Side-chain substitutions in a nanobody against a DUF2283 protein

The starting design is a 119-residue nanobody that cannot be placed with confidence anywhere on its target, a DUF2283 domain-containing protein from the Terrabacteria group. All structures here are computed rather than measured, as is every verdict on whether a change strengthens, weakens or maintains binding.

Target sequence: MTEIAVSCTESDSGWTCVVAVTDPDGSATRHRVTVSAVDLARLDPGAADPVELVRRSFEFLLAREPKTSILATFDLPLIGHYFPEFEPFIRTRRGPDAAHR

Starting nanobody: EVQLVESGGGVVQPGGSLRLSCAASGFSLSNAVGYWYRQAAGIERELIASIAIPDVTFYVDSVKGRFTISRDNSENTMYLQMNSLRAEDTGLYYCATLLGEDGPYFRVWGQGTLVTVSS

Residues are numbered sequentially along each chain, not by an antibody scheme. Every substitution is in the nanobody, and each step is made on and compared with the parent sequence, the best design up to that point.

Step 1. Alanine 52 to glutamine in CDR2 is paired with tyrosine 105 to isoleucine in CDR3. With the parent sequence unplaced, neither original residue has an identifiable partner. Predicted affinity decreases, and the pair is dropped. Lengthening one side chain and removing the other's ring leaves the placement uncertain, so contacts cannot explain the loss.

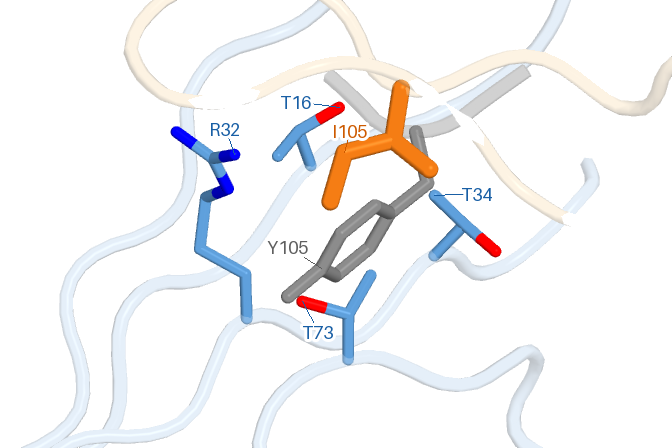
Tyrosine 105 (gray) to isoleucine (orange), with the parent laid onto the variant's pose and target Thr16, Arg32, Thr34 and Thr73 in blue. Only one of the repeated predictions is pictured each time, with dashes for its possible hydrogen bonds; the description keeps to bonds found in a majority of the models.

Step 2. Valine 33 to proline and tyrosine 35 to arginine in CDR1 come with phenylalanine 58 to arginine in CDR2, all at positions without reliable contacts. The combination is predicted to be harmful and is set aside. No dependable binding mode emerges. Proline restricts the backbone and the arginines exchange aromatic surface for charge, and either effect could contribute.

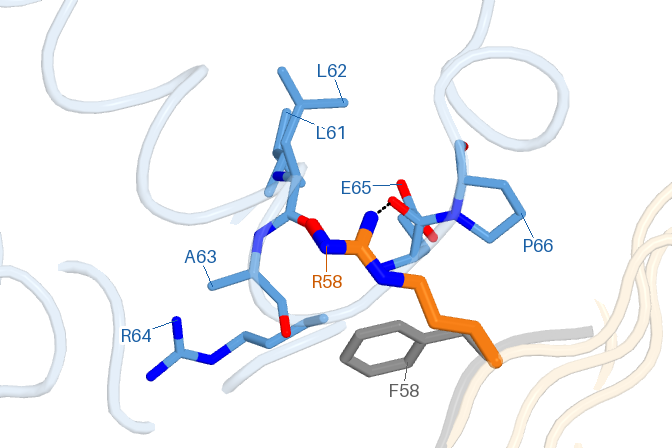
Phenylalanine 58 to arginine, with the parent laid onto the variant's pose beside target Leu61 through Pro66.

Step 3. Valine 33 to alanine trims CDR1, while tyrosine 105 to phenylalanine and arginine 107 to lysine alter CDR3. What the original residues touch is unknown. Computed affinity falls, so the parent sequence stays. The variant loses some hydrophobic bulk and hydrogen-bonding capacity, but its position is too uncertain to say which matters.

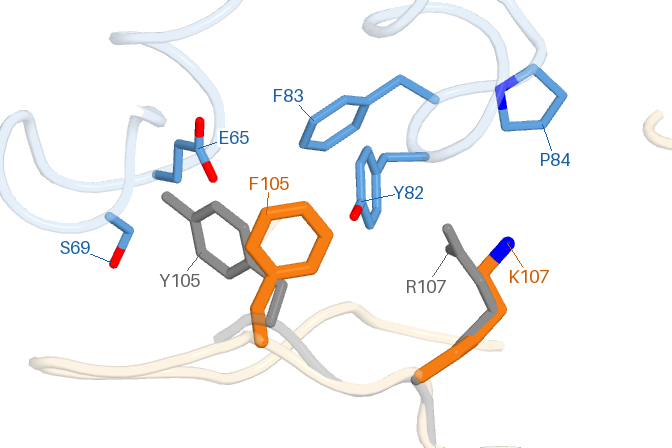
Tyrosine 105 to phenylalanine and arginine 107 to lysine, with the parent laid onto the variant's pose near target Glu65, Ser69 and Tyr82.

Step 4. Phenylalanine 58 to tryptophan enlarges a CDR2 ring that has no assigned partner. The substitution is predicted to be harmful here and is not retained. The nanobody still lacks a settled orientation, leaving the cause open.

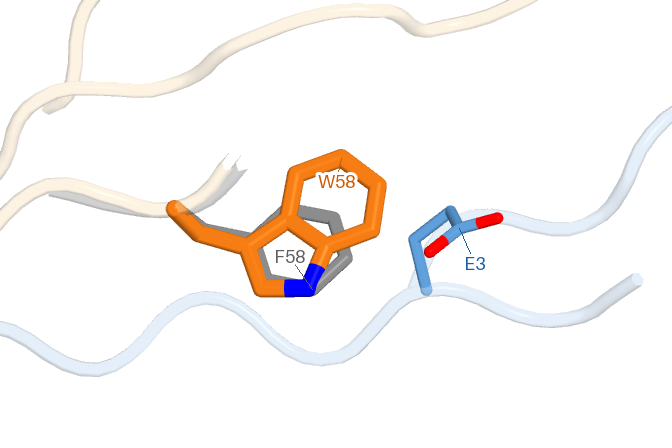
Phenylalanine 58 to tryptophan, with the parent laid onto the variant's pose and target Glu3 shown.

Step 5. Tyrosine 105 to tryptophan replaces a CDR3 phenol, its contacts undetermined, with a larger indole. Predicted affinity decreases, and Tyr105 stays. The modelled complex is too doubtful to supply a reason.

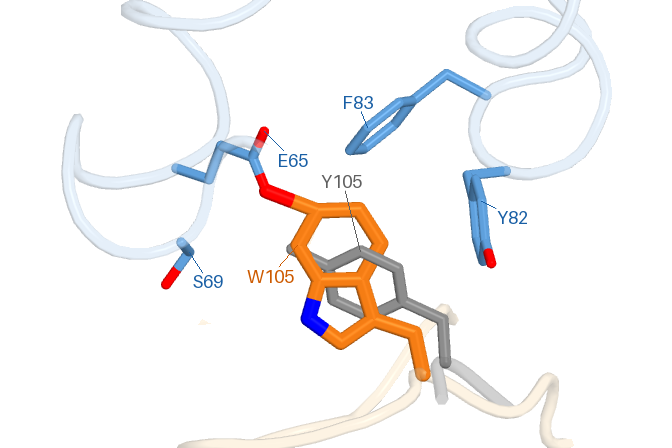
Tyrosine 105 to tryptophan, with target Glu65, Ser69, Tyr82 and Phe83.

Step 6. Serine 50 to arginine and isoleucine 53 to threonine in CDR2 accompany leucine 98 to valine in CDR3. None of the original residues has a trustworthy contact. Together the substitutions are predicted to be harmful, and they are discarded. They add a bulky charge and shrink two hydrophobic side chains, but there is no credible interface against which to interpret them.

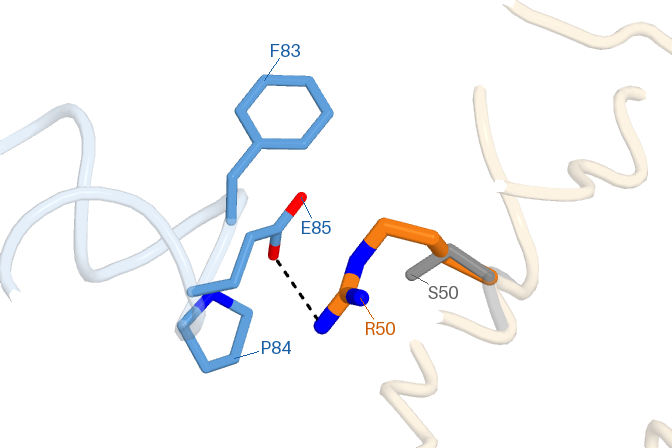
Serine 50 to arginine, with the parent laid onto the variant's pose near target Phe83, Pro84 and Glu85.

Step 7. Proline 54 to aspartate replaces a rigid CDR2 residue, again without a known partner, with a small acidic one. Predicted affinity increases, and the variant becomes the parent sequence. The nanobody now has a defined position, although Asp54 only grazes Ala63 on a target helix. So faint a contact hardly explains the gain. Removing proline frees the backbone and restores an amide hydrogen, which may let CDR2 adopt a better-fitting shape.

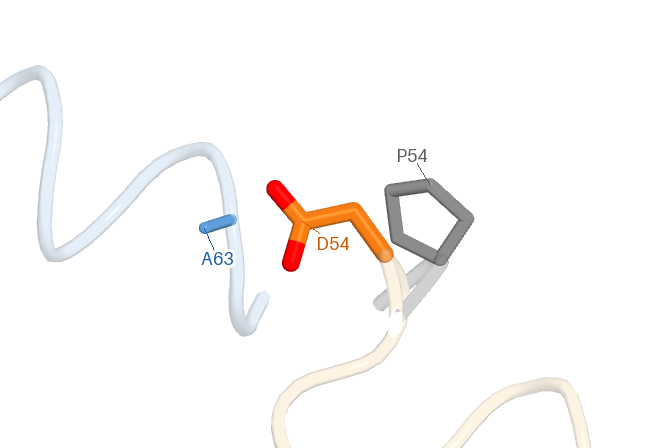
Proline 54 to aspartate, with target Ala63.

Step 8. Glycine 100 to arginine adds a long, charged side chain at a CDR3 position with no persistent target contact. It is predicted to be helpful and is carried forward. Arg100 rests against target Ser69 and hydrogen-bonds to its backbone, while the nanobody's Tyr105 gives up its own bond to that backbone. Since one bond replaces another, the benefit may come from the added packing or from a less flexible loop.

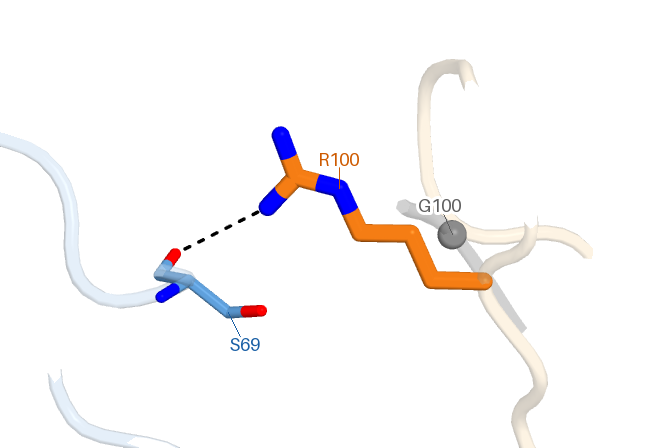
Glycine 100 to arginine, with target Ser69.

Step 9. Tyrosine 35 to methionine changes a CDR1 residue that lies against target Pro84 and Glu85 and hydrogen-bonds to the latter. Predicted affinity decreases sharply, and Tyr35 is retained. The variant can no longer be placed reliably. Methionine is hydrophobic but offers neither a flat ring for the proline nor a hydroxyl for the glutamate, and the interface probably depends on one or both.

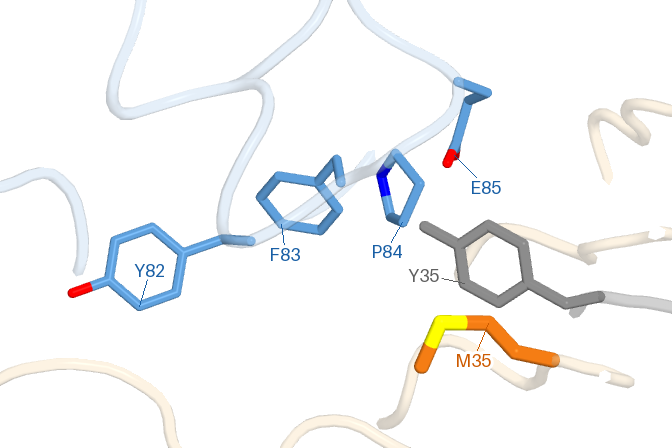
Tyrosine 35 to methionine, with target Tyr82, Phe83, Pro84 and Glu85.

Step 10. Alanine 32 to tyrosine, phenylalanine 58 to tryptophan and arginine 100 to lysine alter all three CDRs. Ala32 has no consistent partner, Phe58 lies against target Glu85, Pro88 and Phe89, and Arg100 engages target Ser69. The set is predicted to be helpful, and all three enter the parent sequence. Tyr32 finds no lasting contact, Trp58 covers the same helical patch, and Lys100 merely brushes Ser69, without the hydrogen bond. Elsewhere, the nanobody's Val33 gains packing against target Phe83. That contact or the broader indole may account for the gain, but no substitution can be credited alone. Trp58 by itself was predicted to be harmful in step 4, so its effect may depend on an established interface, or its companions may outweigh it.

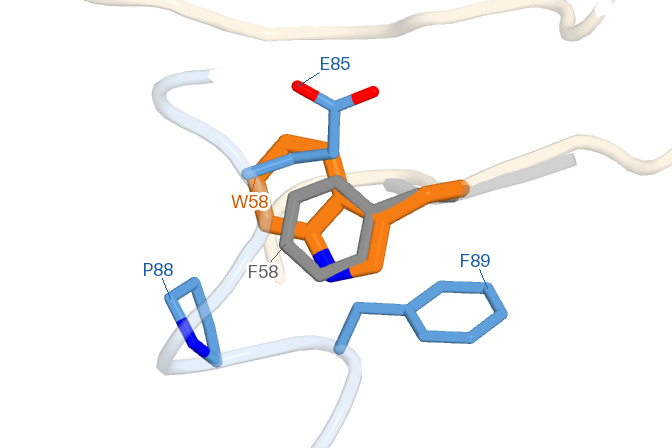
Phenylalanine 58 to tryptophan, with target Glu85, Pro88 and Phe89.

Step 11. Arginine 107 to tyrosine replaces a CDR3 residue that hydrogen-bonds to the backbone of target Tyr82. Modelled affinity decreases, so Arg107 stays. The tyrosine only skims target Tyr82 and Pro84, and the bond is gone. A flexible arginine with several donor groups is probably better able than a rigid phenol to reach the backbone at this helix end.

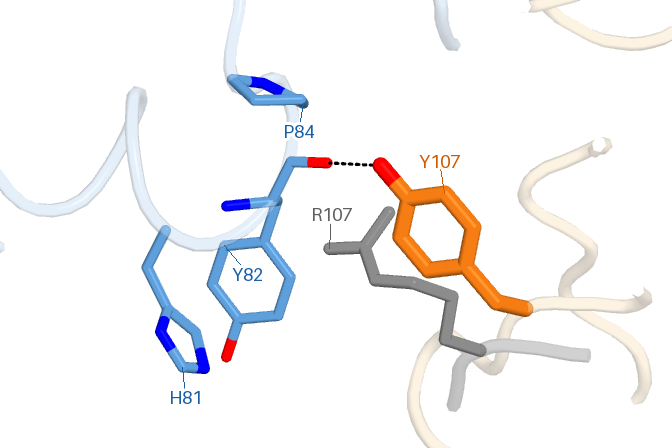
Arginine 107 to tyrosine, with target His81, Tyr82 and Pro84.

Step 12. Tyrosine 35 to arginine puts a positive charge in place of the phenol that contacts target Pro84 and bonds to Glu85. The substitution is predicted to be very harmful and is rejected. Arginine could in principle pair with the glutamate, yet the complex loses its defined arrangement. Taken with the methionine result, this suggests that the site needs tyrosine's shape and well-placed hydroxyl, for which neither hydrophobicity nor opposite charge is enough.

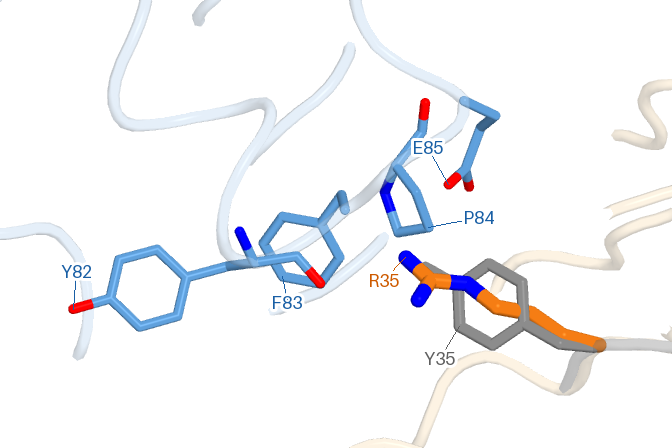
Tyrosine 35 to arginine, with the variant laid onto the parent's pose beside target Tyr82 through Glu85.

Step 13. Isoleucine 53 to leucine and valine 56 to aspartate both fall in CDR2. Ile53 shares a main-chain hydrogen bond with target Ala63 and leans on Arg64, while Val56 touches target Phe89. Predicted affinity increases, and both substitutions are kept. Leu53 preserves those interactions and extends its packing to Ala63. Asp56 trades the Phe89 contact for a salt bridge with target Arg93, in a loop beyond the helix. The charge pair and leucine's different branching are both plausible contributors, and this step does not separate them.

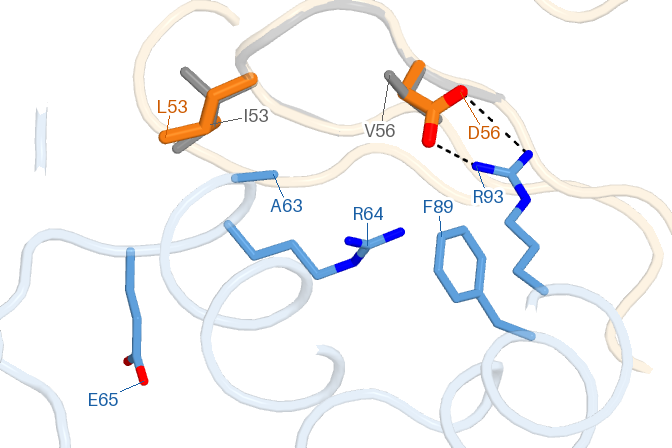
Isoleucine 53 to leucine and valine 56 to aspartate, with target Ala63, Arg64, Phe89 and Arg93.

Step 14. Valine 33 to tyrosine enlarges a CDR1 side chain that sits against target Arg64 and Phe83. Predicted affinity drops steeply, leaving the parent sequence unchanged. No convincing placement survives. Valine probably occupies a confined space between those target residues, where a phenol would force the surfaces apart.

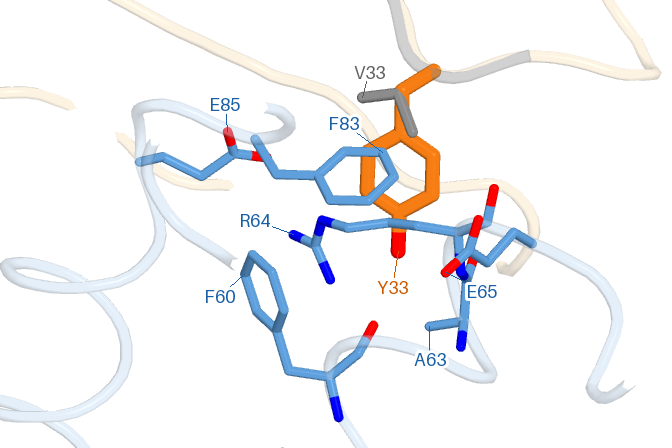
Valine 33 to tyrosine, with the variant laid onto the parent's pose among target Phe60, Arg64, Phe83 and Glu85.

Step 15. Valine 33 to tyrosine is now combined with tyrosine 105 to threonine. Val33 contacts target Arg64 and Phe83, while Tyr105 lies against target Glu65 and Tyr82 and hydrogen-bonds to Glu65. The pair is predicted to be strongly harmful and is dropped. The orientation is again unresolved, so a smaller residue in CDR3 does not rescue Tyr33. Threonine probably cannot reach Tyr105's partners, but its own cost is obscured by the large effect of Tyr33.

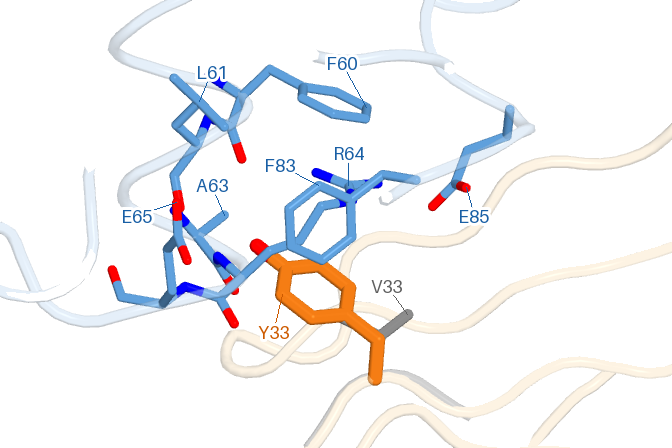
Valine 33 to tyrosine, with the double variant laid onto the parent's pose near target Phe60, Leu61, Arg64 and Phe83.

Step 16. Aspartate 56 to tyrosine exchanges the CDR2 carboxylate paired with target Arg93 for a neutral ring. A large decrease in predicted affinity follows, and Asp56 stays. Tyr56 contacts target Phe89, Asp97 and His100, with a backbone hydrogen bond to His100, and the nanobody's Lys100 settles against target Ser69. The salt bridge is lost, however, and the added contacts apparently cannot replace it, perhaps because Asp97 and His100 lie near the target's C-terminus, which may be mobile.

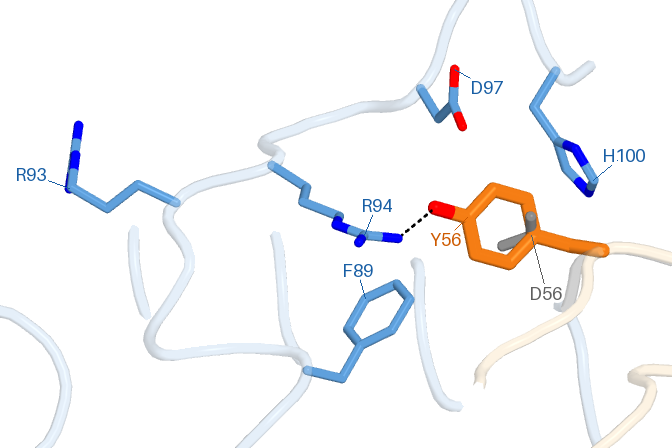
Aspartate 56 to tyrosine, with target Phe89, Arg93, Asp97 and His100.

The best design is the one from step 13, which differs from the start in carrying Tyr32, Leu53, Asp54, Asp56, Trp58 and Lys100. Its predicted binding is far better than the starting design's, and its interface is modelled with confidence.

Final nanobody: EVQLVESGGGVVQPGGSLRLSCAASGFSLSNYVGYWYRQAAGIERELIASIALDDDTWYVDSVKGRFTISRDNSENTMYLQMNSLRAEDTGLYYCATLLKEDGPYFRVWGQGTLVTVSS

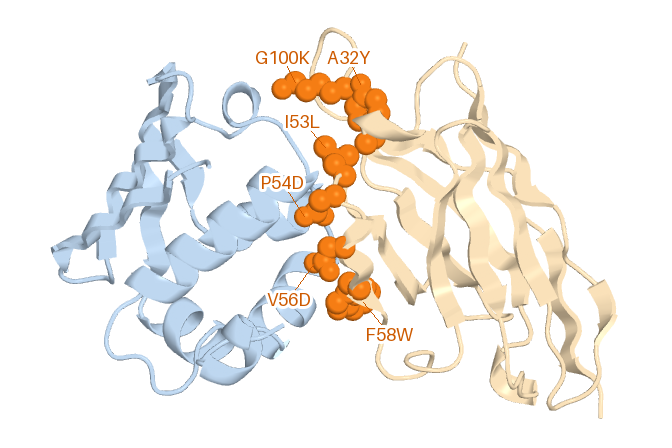
The final complex, with the target in pale blue, the nanobody in pale orange and the side chains that differ from the start as orange spheres.

The predictions favor a binder that joins close packing to well-placed polar groups. At target Pro84 and Glu85 they favor tyrosine at nanobody position 35, supported by framework Leu47 and a hydrogen bond from Ser50. A compact hydrophobic residue such as Val33 suits target Arg64 and Phe83, and an aromatic ring at position 58 covers target Glu85, Pro88 and Phe89. In CDR2, Ala52 and Leu53 fit against target Ala63 and Arg64, aspartate is preferred to proline at 54, and an acidic residue at 56 holds target Arg93, aided by a backbone hydrogen bond from Thr57. In CDR3, Leu98 meets target Tyr82 and Phe83, Tyr105 bonds to target Glu65, and Arg107 reaches the backbone of target Tyr82. The predictions argue most strongly against a bulky ring at 33, a flexible chain in place of the tyrosine at 35, and giving up the charge pair at 56 for more contact surface.